# Fitting a nanobody to MbtK

An arginine with a second arginine right beside it marks this site on MbtK, a lysine N-acyltransferase from Streptomyces. Leucines, alanines and prolines make up much of the surrounding surface. The binder is a 113-residue nanobody.

Target sequence: MHMGTGEEYRAPAPSGAAGEQETVELPAPPAPPRTPSGPPGGDLLDGVPDWGPAAVADGPVRRSLRLRPVRPQSDLPLLTAWFGGPAAEFWEPPRDPAERLAALLSGDGREVPCLGLLDGAPAGYWELYRADLSVLAGRFPCLPHDTGMRVLLAPALARRPGPAAALLAAAGELVLHSRPACRRVLAAPDVRDGAVVTAHHRAGFRTVTELTAEAVTGAGAGGRTSPARRIAVLVRER

Starting nanobody: DVQLVESGGGLVQPGGSLRLSCAASESIFSDDAMAWYRQGPGEQRELVAVIYGGGLTDYADSVKGRFTISRDNAKNMVYLLMSNLRPEDTAVYYCNRIFDGPWGQGTQVTVSS

All structures and outcomes here are computed, and none has been confirmed by experiment. Residues are numbered sequentially along each chain, without an antibody numbering scheme. Each round mutates the reference, meaning the best nanobody so far, and is compared with it.

## 1. What does Y52P do?

The binder's Y52, in CDR2, lies against the target's L78 and P122.

Result: Computed binding goes up, and Y52P enters the reference. The binder shifts, setting P52 against the target's A121 and P122, while binder D32 gains a salt bridge to target R160. The compact ring probably lets the loop settle differently on this nonpolar patch.

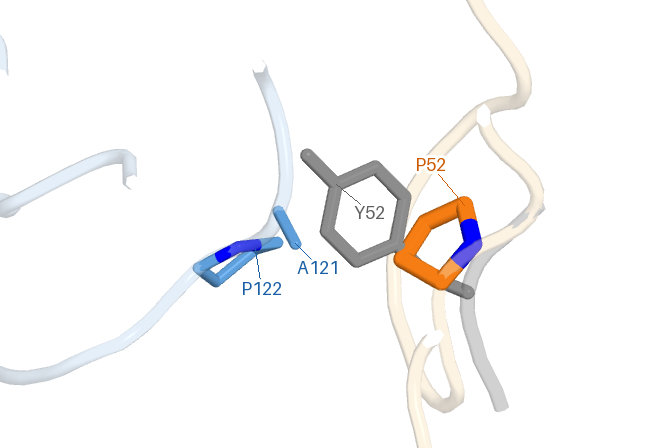
Y52P beside target A121 and P122, with the old side chain gray, the new one orange and target residues blue. Dashes in these pictures mark polar contacts in a single prediction; the text follows the consensus of the predictions, so the two can differ.

## 2. How does R97K fare?

R97, in the binder's CDR3, rests on the target's R160 despite their shared positive charge.

Result: Predicted affinity decreases sharply. K97 stays near R160 but no longer packs against it, and binder D32 loses its bridge there. Arginine's flat end may offer stacking that offsets the repulsion, whereas lysine keeps only the charge.

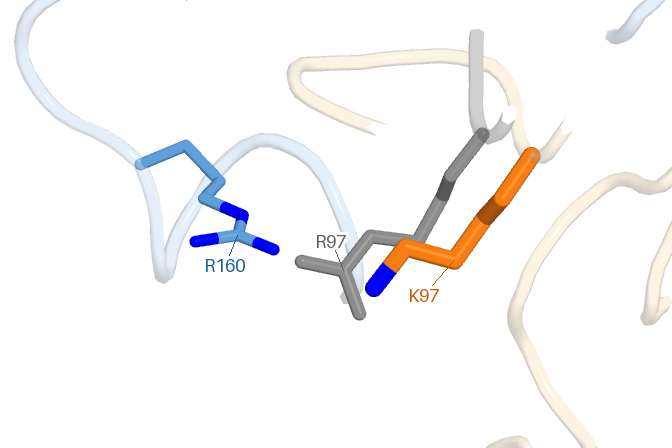
R97K beside target R160.

## 3. What follows from F29E, A33I and L56I?

In CDR1, F29 leans on target R159 and A33 grazes target A121. L56, in CDR2, has no stable contact.

Result: The variant underperforms badly in silico. The pose moves, I33 reaches target L157 and I56 meets target P77, but E29 finds no steady partner. Binder D32 loses its bridge to R160. No single mutation can be blamed.

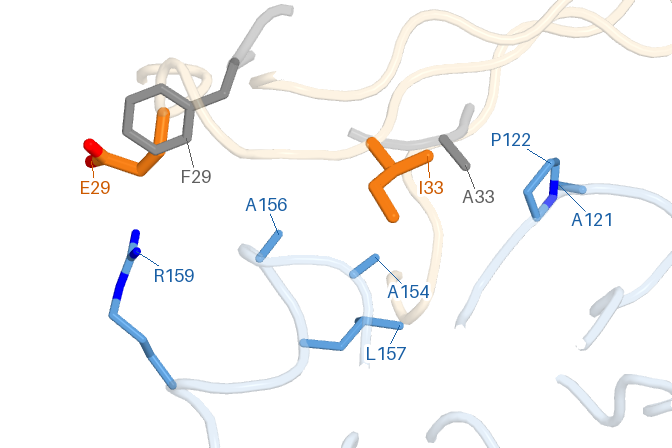
A33I and F29E near target A121, L157 and R159.

## 4. What about G54I, F99M and D100W?

G54, in CDR2, brushes target L78 and P122. In CDR3, F99 sits among target L118, A123, A156 and L157, and D100 forms a salt bridge with target R160.

Result: Computed binding goes down steeply. I54 covers target P77 and L78 and M99 keeps hydrophobic partners, but W100 hardly engages. Binder D31 and D32 also lose their salt bridges, so the added nonpolar contact probably cannot repay the lost charge pairing.

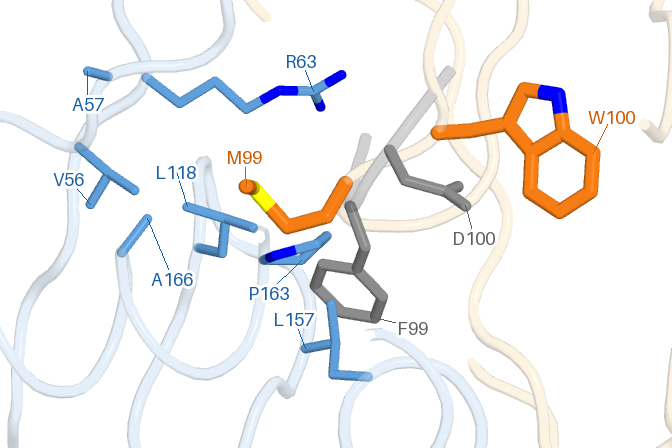
F99M and D100W near target R63, L118 and L157.

## 5. What do F29E, I98R and F99L change?

F29 rests on target R159. In CDR3, I98 contacts target R63 and L118, and F99 lies in the hydrophobic patch around L118 and L157.

Result: The set is predicted to be very harmful, and no reliable pose emerges. A positive charge beside target R63 may be unwelcome, but this is conjecture.

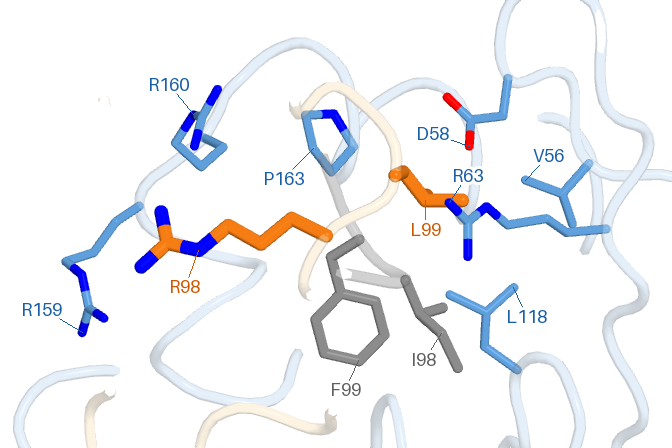
F99L and I98R near target R63, L118 and R160.

## 6. How do G54M, N96W and D100W compare?

G54 skims target L78 and P122. In CDR3, N96 hydrogen-bonds to target R63, while D100 pairs with target R160.

Result: Predicted affinity decreases. M54 reaches target L78 and A81, W96 lies on R63, and W100 nestles among target V56, L118, L157 and P163. That extensive packing apparently fails to offset the lost polar contacts, including both of binder D32's salt bridges.

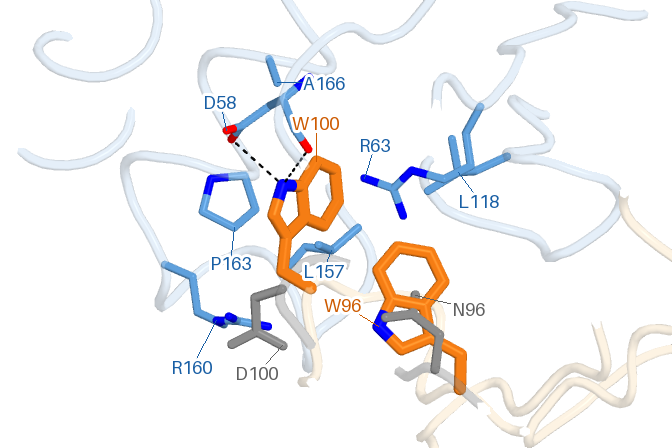
D100W and N96W near target R63, L118 and R160.

## 7. What happens with D31E, P52L and R97L?

D31, in CDR1, touches target A156 and forms a salt bridge with R159. P52 lies on target A121 and P122, and R97 on target R160.

Result: Computed binding goes down a long way, with no dependable placement of the binder. Losing arginine at 97 may contribute, as in round 2, but the mutations cannot be separated.

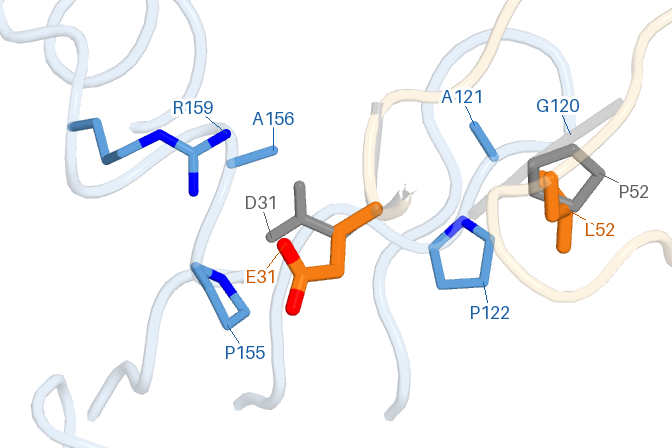
P52L and D31E near target A121, P122 and R159.

## 8. What do G55D, L56I and D58I do?

None of these three CDR2 residues holds a steady contact with the target.

Result: The variant outperforms the reference in silico, and all three mutations carry forward. In a shifted pose, I56 lies on target P77 and L78 and I58 on target P122, while D55 stays free. Framework Y37 regains a hydrogen bond to the backbone of target D119. The branched side chains plausibly suit this nonpolar surface, though the gain belongs to the set.

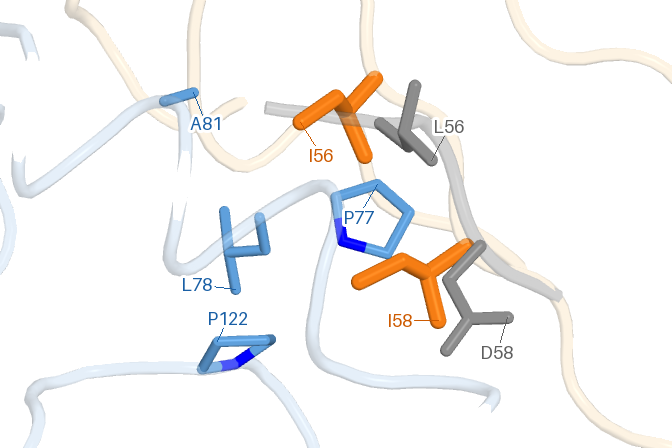
L56I and D58I near target P77, L78 and P122.

## 9. How do I56T, I58V and D100W fare?

The binder's I56 covers target P77 and L78, I58 touches target P122, and D100 pairs with target R160.

Result: Predicted affinity decreases greatly, and the pose is uncertain. Shrinking two hydrophobic side chains while removing a salt bridge could weaken separate parts of the interface at once.

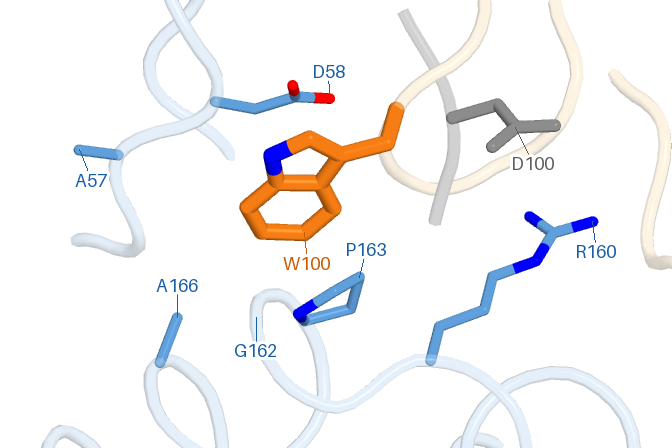
D100W near target D58, R160 and P163.

## 10. What follows from V50Y, F99K and D100K?

V50, in CDR2, just reaches target A121 and P122. F99 contacts the patch around target L118 and L157, and D100 bridges to target R160.

Result: These mutations are predicted to be severely harmful, leaving no trustworthy pose. Two lysines would probably fit poorly, one among nonpolar residues and the other facing an arginine.

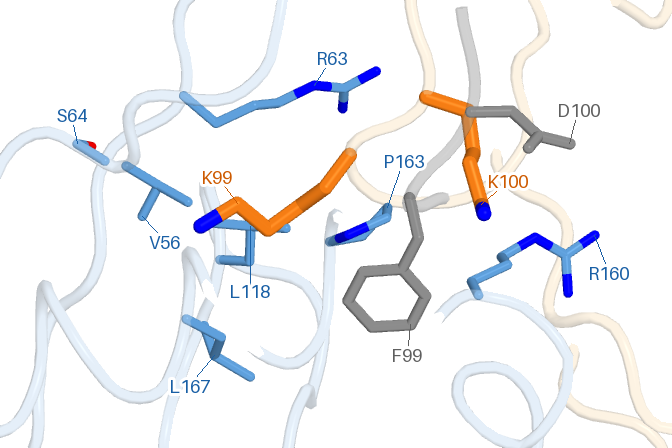
F99K and D100K near target R63, L118 and R160.

## 11. What about F29W, D32F and F99W?

F29 leans on target R159, D32 in CDR1 bridges to both R159 and R160, and F99 lies against target L118 and L157.

Result: In silico, the variant underperforms by a wide margin. Three enlarged side chains might crowd the interface, but without a credible pose the cause stays open.

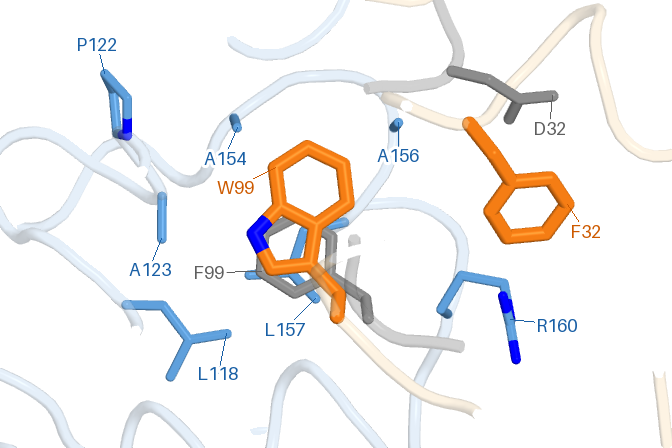
F99W and D32F near target L118, L157 and R160.

## 12. What do I58L, R97L and I98H change?

The binder's I58 touches target P122, R97 rests on target R160, and I98 contacts target A121.

Result: Computed binding goes down markedly. L58 keeps P122 and H98 hydrogen-bonds to R160, but L97 has no lasting partner. As with R97K, binder D32 loses its bridge to R160, suggesting that arginine at 97 helps organize this region.

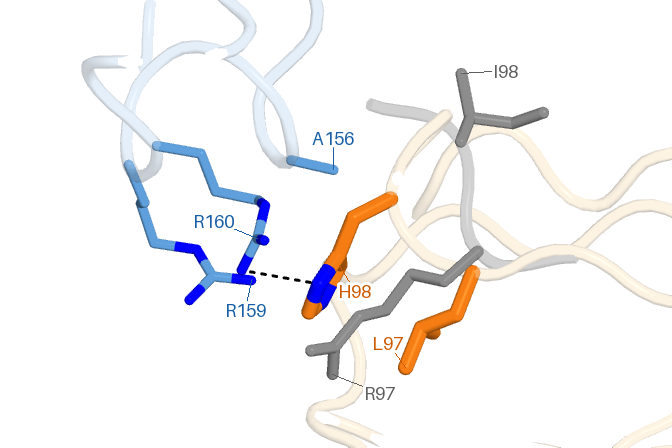
I98H and R97L near target A156, R159 and R160.

## 13. What happens with F29E, D32Y and A33I?

In CDR1, F29 rests on target R159, D32 pairs with R159 and R160, and A33 grazes target A156.

Result: Predicted affinity increases, and all three join the reference. E29 and Y32 make only glancing contact, while I33 packs against target L157. Binder F99 moves toward target V56, P163 and A166, and its backbone hydrogen-bonds to R63. This repacking may outweigh the lost salt bridges. F29E and A33I also belong to the losing set in round 3, so context seems to matter.

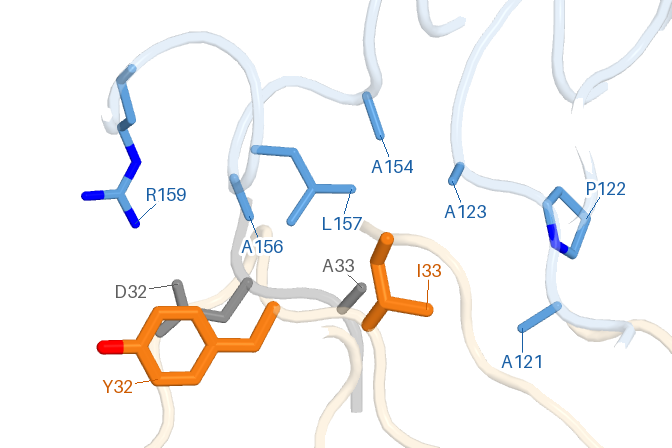
D32Y and A33I near target A156, L157 and R159.

## 14. How do I56V, F99V and P102W compare?

The binder's I56 touches target L78, and F99 contacts target V56, G59, L118, P163 and A166. P102, at the end of CDR3, brushes target V61.

Result: The set is predicted to be strongly harmful. V56 of the binder keeps L78, and W102 reaches target P60. V99 retains L118 and P163 but misses target V56, G59 and A166, so it may fill the patch less well than an aromatic ring.

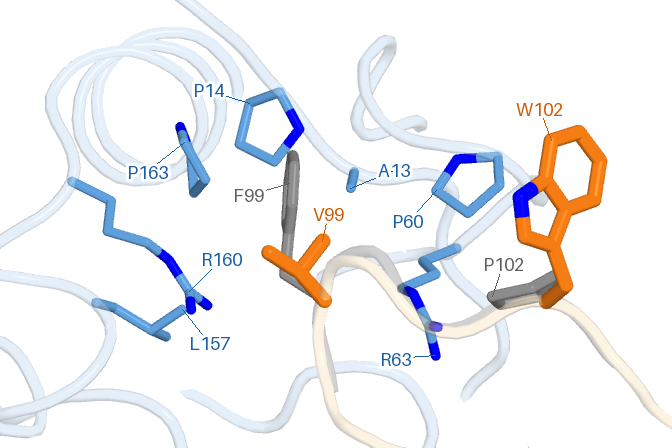
F99V and P102W near target P60, R63 and P163.

## What this target wants

The round 13 design is the overall best, with a confidently modelled interface and far better predicted binding than the start. It carries F29E, D32Y, A33I, Y52P, G55D, L56I and D58I.

Final nanobody: DVQLVESGGGLVQPGGSLRLSCAASESIESDYIMAWYRQGPGEQRELVAVIPGGDITIYADSVKGRFTISRDNAKNMVYLLMSNLRPEDTAVYYCNRIFDGPWGQGTQVTVSS

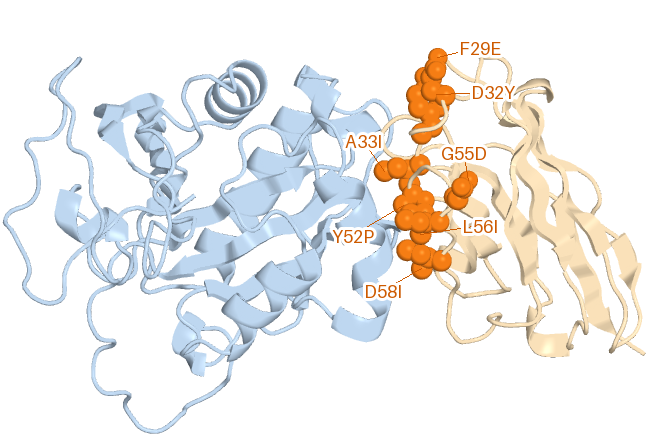
The final complex, with the target pale blue, the binder pale orange and side chains that differ from the start as orange spheres.

The predictions favor acidic binder residues facing the arginine pair, D31 for R159 and D100 for R160. Target R63 takes hydrogen bonds from N96 and the CDR3 backbone, and target D119 takes one from Y37.

They also favor hydrophobic side chains of the right size: F99 against target V56, L118 and P163, I98 against L118 and A121, I33 against L157, and compact P52 and branched I56 against L78.

Avoid replacing R97, where even lysine alone is predicted to cost heavily. Be wary of lysine or tryptophan at 100 and of any substitute for F99. Every such variant underperforms in silico, although always alongside other mutations.